# Design review: an antibody Fv against a DUF177 domain-containing protein

The target is a DUF177 domain-containing protein.

Target sequence: MLSFNVAQLEKGLIGSTREYQIDDPLTVDGQNINVKGSVKFTRTNRSILVSTDLKTALPLECCRCLNQYECPLEVRFEEEFFPTLDVTSGLPLDVEDAEENFTIDEHHVLDLTEAIRQYVILAQPMKPLCRIDCPGIQTK

Starting Fv: VH: QITLKESGPTLVKPTQTLTLTCTVSGFDAAYSRINWIRQPPGKALEWLGVIRPINRKSYNAAFMSRLTITKDNSKNQVVLTMNNMDPVDTATYYCARRGIAPSERAFDYWGQGTLVTVSS VL: DIQMTQSPSSLSASVGDRVTITCKASQDIDIGLAWYQQKPGKAPKLLIYDADILQTGVPDRFSGSGYGTDFTFTISSLQPEDIATYFCQQYKSKPYTFGQGTKLEIK

Predicted complex (target, then binder):
Amino acid sequence: MLSFNVAQLEKGLIGSTREYQIDDPLTVDGQNINVKGSVKFTRTNRSILVSTDLKTALPLECCRCLNQYECPLEVRFEEEFFPTLDVTSGLPLDVEDAEENFTIDEHHVLDLTEAIRQYVILAQPMKPLCRIDCPGIQTK
Amino acid sequence: QITLKESGPTLVKPTQTLTLTCTVSGFDAAYSRINWIRQPPGKALEWLGVIRPINRKSYNAAFMSRLTITKDNSKNQVVLTMNNMDPVDTATYYCARRGIAPSERAFDYWGQGTLVTVSS
Amino acid sequence: DIQMTQSPSSLSASVGDRVTITCKASQDIDIGLAWYQQKPGKAPKLLIYDADILQTGVPDRFSGSGYGTDFTFTISSLQPEDIATYFCQQYKSKPYTFGQGTKLEIK
Repeated sequence: MLSFNVAQLEKGLIGSTREYQIDDPLTVDGQNINVKGSVKFTRTNRSILVSTDLKTALPLECCRCLNQYECPLEVRFEEEFFPTLDVTSGLPLDVEDAEENFTIDEHHVLDLTEAIRQYVILAQPMKPLCRIDCPGIQTK
Repeated sequence: QITLKESGPTLVKPTQTLTLTCTVSGFDAAYSRINWIRQPPGKALEWLGVIRPINRKSYNAAFMSRLTITKDNSKNQVVLTMNNMDPVDTATYYCARRGIAPSERAFDYWGQGTLVTVSS
Repeated sequence: DIQMTQSPSSLSASVGDRVTITCKASQDIDIGLAWYQQKPGKAPKLLIYDADILQTGVPDRFSGSGYGTDFTFTISSLQPEDIATYFCQQYKSKPYTFGQGTKLEIK
């Protein structure tokens, strides 16, 4: 599960934390992968700060030999998720650049799915190699 | 050690396009929030914009029509492009990192700055 | 845009003096304020964030206080190396805005 109700954390003291372990499926560019590791939510004065330490593997094509291989990826990031509704007053909050920021919905649900997907894409090597010393296409 | 360094100094003619490169070291630009800030002579600093992870961007509305910030993660660089330069755009330009924690809202590391002169 | 008004614009003090600089926001910025030191020809250096939290590695003679619209920066005992321009910055809302600066000189 990559969605979390954070209303109780939003009501808590600044600096309060919640920690979770995830082991969940995710689709990236039509590939089904599994992401596993820890996530930490920290209450700030205007957001929930999400810190992750995740591992996954993504099927990629080697740029030298063109073979498919399983590329291990570490996905470590910090992102702020901004509430759209004040947990205490129930009033809407204006989130600047809402299309550019991650948000917490009106039901106080924080969904990691899109953030994790984007950071998996970012973590991919610019030049995928099945191994460091790949000899390329072999002719026998 | 964490460093940021702007390219330049640069002399630009009015109407030309300014391009500045911020090269960072000691941290990964791909996972960072890099801001551009300028200081005209004798005036307050002006925030221009930010590029965040996954190429997410925000610009100061006063500049957004002619401002582009991009990131080249393979070179650990952030690039400012500002079109249609005018003599009033003469300033020292800085790139700066926005911290995550504990200084997550402030600019915790700055480049040395680069002078951009726009002469008529 | 939130305007940041800083006073005084310049200040002369002796080594060992207590120095106070103020910053006023045109709107409520809660605690979203930082203080920077900038020496001539050098990059700004972050001293204080969230109005009153000292950045790591900054001497504890520097301090900040305030909430809402009125903020104060203090050097408890001025040192010769503190010659610089000091400025505040709000980051409660975009565009982030800066005070005009206070030039500090030592008599």

All structures and outcomes here are computed predictions, and none has been measured.

## H:R52->Y / H:S58->G

Once H:R52->Y / H:S58->G is made, the binder is predicted to grip the target far more loosely than the starting design does. (H: and L: mark the binder's heavy and light chains, each numbered sequentially; target residues have no prefix.)

Both positions lie in CDR-H2, where H:R52 hydrogen-bonds to N101 and H:S58 to D97 in a target loop. Tyrosine changes the reach and charge of one side chain, and glycine removes the other. The mutant cannot be placed reliably on the target, and neither edit can be blamed alone.

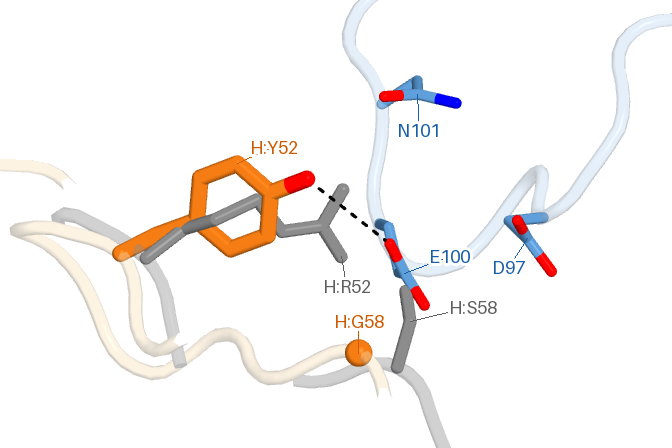
H:R52->Y / H:S58->G beside target D97, E100 and N101, with old side chains in gray, new ones in orange and target residues in blue. Only one of the repeated predictions is pictured each time, with dashes for its possible hydrogen bonds; the text goes by what most predictions agree on, which may be fewer bonds.

## H:R56->Y / L:Y96->E

H:R56->Y / L:Y96->E, applied to the starting design, yields a much looser predicted binder. H:R56 in CDR-H2 forms a salt bridge with E79 and a hydrogen bond to the E100 backbone, while L:Y96 in CDR-L3 only grazes R46. Tyrosine cannot keep the salt bridge, which makes the heavy-chain edit a plausible cause, but the edits come together and leave no dependable pose to inspect.

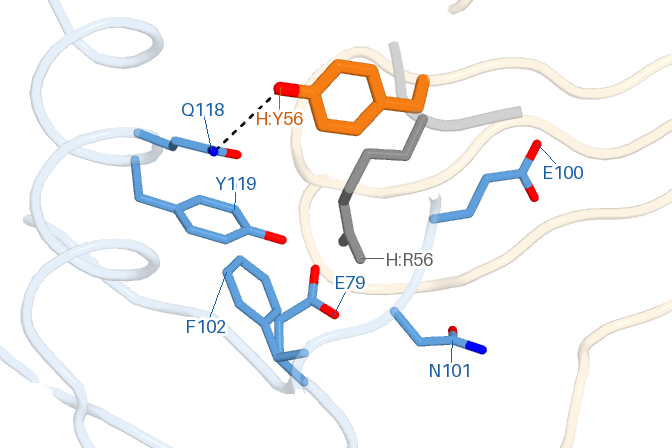
H:R56->Y with target E79, E100, F102 and nearby residues.

## H:Y31->F / H:I54->V

The predicted binding outcome for H:Y31->F / H:I54->V, compared with the starting design, is a large loss. Both original residues rest on a target helix: H:Y31 in CDR-H1 against Y119 and L122, and H:I54 in CDR-H2 against Q118 and Y119. The edits remove only a hydroxyl and a methyl group, yet the binding mode becomes uncertain. This suggests that at least one of these positions tolerates little trimming.

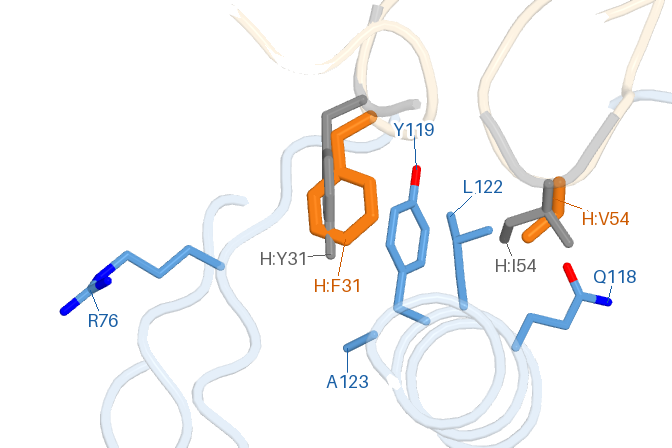
H:Y31->F / H:I54->V with target R76, Q118, Y119, L122 and A123.

## H:R52->A / H:R98->D / L:K94->S

With H:R52->A / H:R98->D / L:K94->S, the binder is expected to hold the target more loosely than the starting design does. H:A52 gives up the hydrogen bond to N101. In CDR-H3, H:D98 removes a positive charge near R46 but finds no lasting partner. In CDR-L3, L:K94 bonds through backbone to E96, packs against it and forms a salt bridge with D97, whereas serine only brushes them.

Elsewhere, H:I54 gains packing against F102 and L122, H:P102 meets T44, and H:E104 no longer sits near the like-charged E80, but H:R33 loses its salt bridge with E79. The lost polar contacts may outweigh the gains, and the starting design stays.

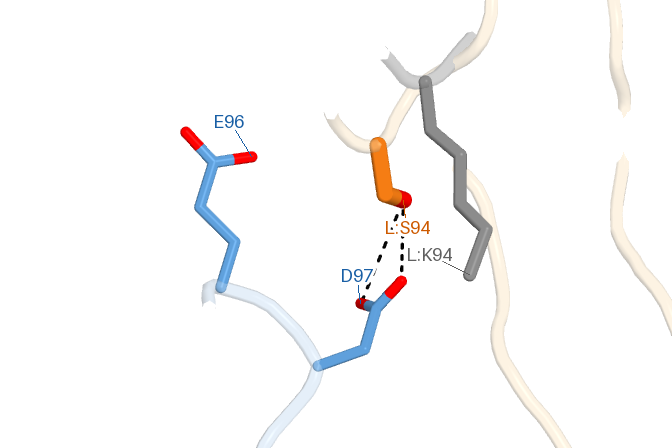
L:K94->S with target E96 and D97.

## H:I54->L

H:I54->L, applied to the starting design, yields a tighter predicted binder. Leucine keeps isoleucine's contacts with Q118 and Y119 and also reaches F102 and L122. The two side chains are equal in size and both hydrophobic, so the gain probably comes from shape: branching farther from the backbone seems to fit the patch between the target's helix and loop. H:L54 is carried forward.

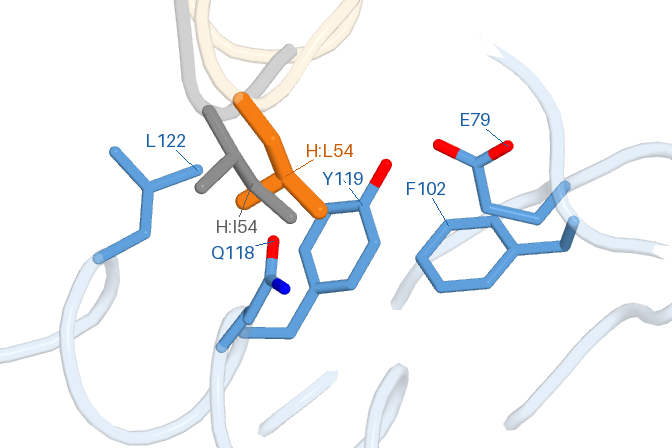
H:I54->L with target E79, F102, Q118, Y119 and L122.

## H:L54->Q

The computed binding outcome for H:L54->Q, against the best design so far, is a large loss. Glutamine brings a polar amide to the spot where leucine packs against F102, Q118, Y119 and L122, and no trustworthy pose results. The likely reason is the cost of burying an amide against a mostly nonpolar surface. Leucine stays.

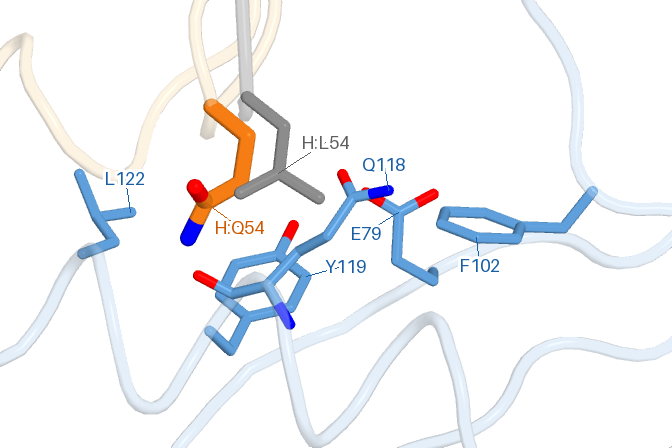
H:L54->Q laid onto the earlier design's pose, with target F102, Q118, Y119 and L122.

## H:Y31->R / H:P102->G / L:K92->R

Once H:Y31->R / H:P102->G / L:K92->R is made, the binder is predicted to grip far more loosely than the best design so far. Arginine replaces the ring lying against Y119 and L122 with a flexible, charged chain. Glycine may loosen CDR-H3, where H:P102 lightly touches T42. L:K92 in CDR-L3 makes a backbone hydrogen bond to R46, which arginine could in principle keep. The mutant has no reliable placement, so the lost ring is only a suspect.

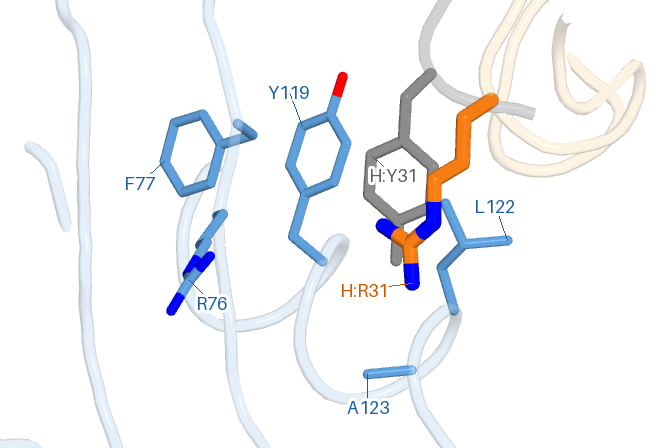
H:Y31->R with target R76, F77, Y119, L122 and A123.

## H:P102->S

H:P102->S yields a binder predicted to be about equivalent to the best design so far. Proline's contact with T42 is marginal, and serine makes no consistent contact, so little appears to be at stake here in this design. The edit is not kept.

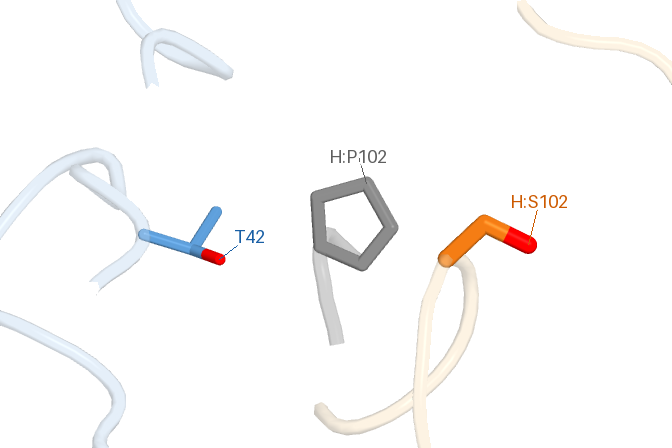
H:P102->S with target T42.

## L:I31->T / L:K94->S

The predicted binding outcome for L:I31->T / L:K94->S, relative to the best design so far, is a gain. In CDR-L1, L:I31 packs against I14, while threonine only skims I14 and N45. L:S94 keeps the backbone hydrogen bond to E96 but loses the salt bridge with D97, and H:R98 comes near the like-charged R46. These contacts do not explain the improvement. Both edits are carried forward.

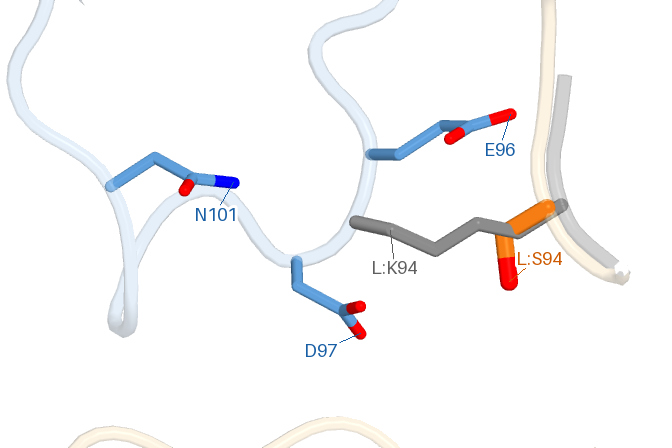
L:K94->S with target E96, D97 and N101.

## H:R33->D / H:R105->D

After H:R33->D / H:R105->D, the binder is expected to hold the target far more loosely than the best design so far. H:R33 in CDR-H1 bonds to the E78 backbone and pairs with E79. H:R105 in CDR-H3 pairs with E80 and rests against T44, though close to the positive R46.

The mutant adopts a different pose, with H:D33 bonding to and packing against N45, and H:D105 just reaching R46. Reversing both charges opposite an acidic strand probably turns attraction into repulsion. Both arginines stay.

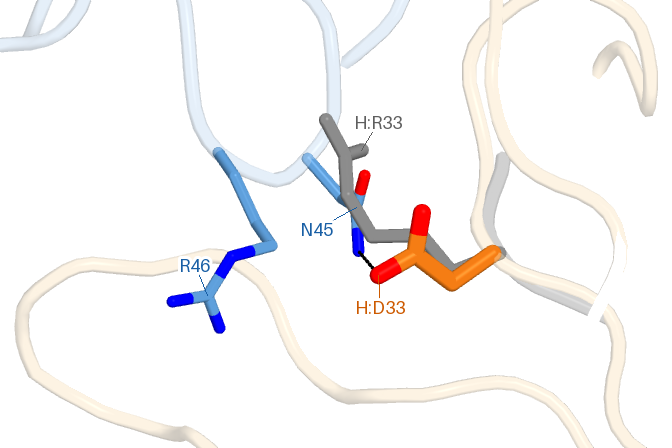
H:R33->D with target N45 and R46, the old binder laid onto the new pose.

## L:Y91->D

L:Y91->D, applied to the best design so far, yields a tighter binder in the prediction. This CDR-L3 tyrosine has only glancing contact with N45 and R46. Aspartate likewise only grazes R46, and a salt bridge between H:R98 and E80 disappears. Direct contacts offer little explanation, though a negative charge near R46 may be favorable even at a distance. L:D91 is carried forward.

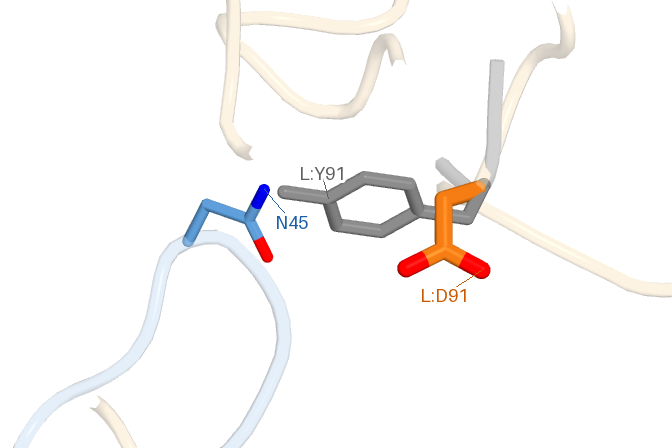
L:Y91->D with target N45.

## H:A101->L / L:D30->Y / L:G32->N

The modelled binding outcome for H:A101->L / L:D30->Y / L:G32->N, against the best design so far, is a gain. The original residues hardly reach the target: H:A101 in CDR-H3 brushes L49 and E78, and L:D30 and L:G32 in CDR-L1 brush N45.

Now H:L101 packs against E78, and L:Y30 against I14 and N45. L:N32 nestles against N45 and R46 and hydrogen-bonds to both, as well as to the N45 backbone. L:D50 in CDR-L2 also gains a bond to N45, while L:S94 loses its bond to E96. Larger side chains seem to fill unused space, with the asparagine amide suiting the polar loop. The edits share the credit, and all are carried forward.

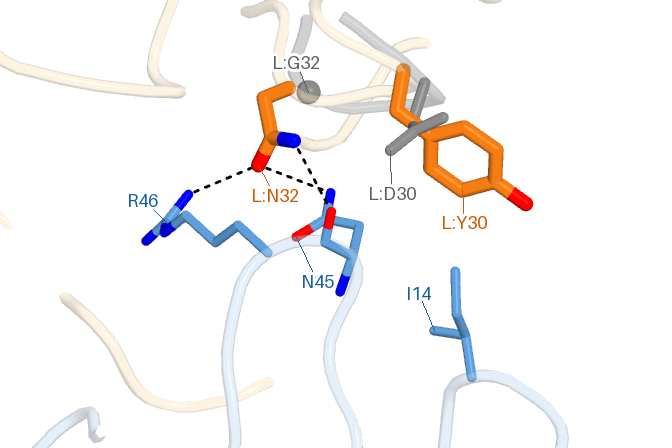
L:D30->Y / L:G32->N with target I14, N45 and R46.

## L:D91->Y

Once L:D91->Y is made, the binder is predicted to grip far more loosely than the best design so far. In that design, L:D91 has both a salt bridge and a backbone hydrogen bond with R46, which the restored tyrosine scarcely contacts.

L:K92 gains a backbone bond to R46, but L:T31 loses its bond to N45, L:N32 its bond to the N45 backbone, and H:P102 its packing against L49. The aspartate appears to help seat its neighbors on this loop, and it stays.

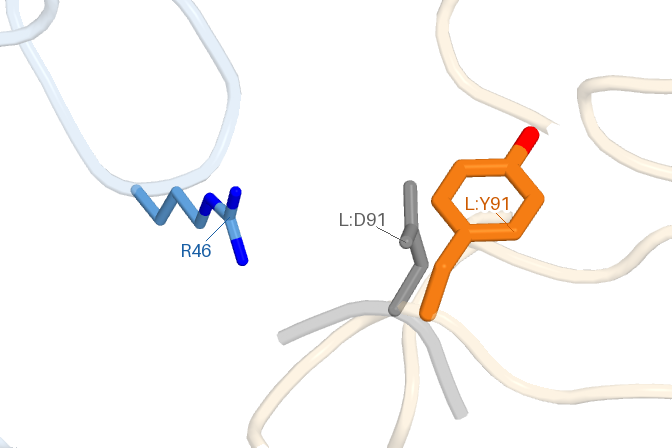
L:D91->Y with target R46.

## H:P53->N / H:S58->D / L:D50->T

H:P53->N / H:S58->D / L:D50->T yields a far looser predicted binder than the best design so far. H:P53 in CDR-H2 lies against Y119, H:S58 bonds to D97, and L:D50 bonds to N45. Asparagine may relax the loop, the new aspartate may repel D97, and threonine may miss N45. With no credible pose and no edit tested alone, these remain possibilities, and none of the edits is kept.

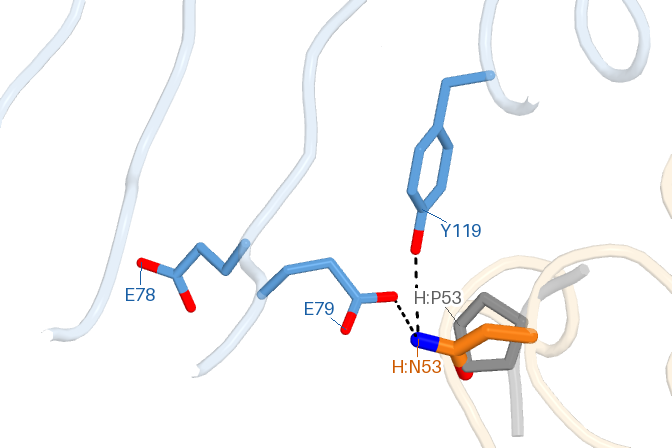
H:P53->N with target E78, E79 and Y119.

## The assembled design

The best design overall carries H:I54->L / H:A101->L / L:D30->Y / L:I31->T / L:G32->N / L:Y91->D / L:K94->S. It is predicted to bind far better than the start, and its interface is modelled with confidence.

Its sequence: VH: QITLKESGPTLVKPTQTLTLTCTVSGFDAAYSRINWIRQPPGKALEWLGVIRPLNRKSYNAAFMSRLTITKDNSKNQVVLTMNNMDPVDTATYYCARRGILPSERAFDYWGQGTLVTVSS VL: DIQMTQSPSSLSASVGDRVTITCKASQDIYTNLAWYQQKPGKAPKLLIYDADILQTGVPDRFSGSGYGTDFTFTISSLQPEDIATYFCQQDKSSPYTFGQGTKLEIK

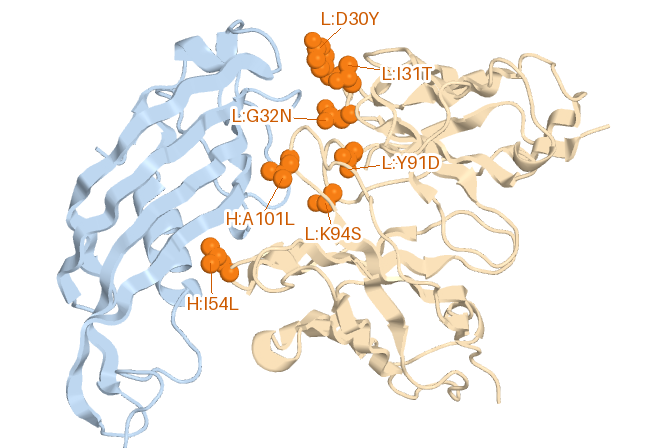
The whole complex, with the target in pale blue, the binder in pale orange and side chains that differ from the start as orange spheres.

## What this target wants from a binder

At F102 and the helix bearing Q118, Y119 and L122, the predictions favor closely fitted hydrophobic packing. Leucine at H:54 does better than isoleucine and far better than glutamine, with H:Y31 and H:P53 packing alongside it.

Along the acidic strand from E78 to E80, they favor positive charge: H:R33 and H:R56 pair with E79, and H:R105 with E80, while H:I100 and H:L101 add nonpolar contact. The small, neutral H:S58 bonds to D97 in a separate loop.

Around N45 and R46, they favor polar and acidic partners from the light chain. L:D91 has the firmest support, having been tested alone in both directions. L:T31, L:N32 and L:D50 supply hydrogen bonds, and L:Y30 covers I14 and N45.

The predictions argue against a polar side chain at H:54, tyrosine at L:91 and acids facing the acidic strand. Replacing H:Y31, H:R52, H:P53, H:R56 or H:S58, or shortening H:54 to valine, also looks risky, although that evidence comes only from mutants with several edits.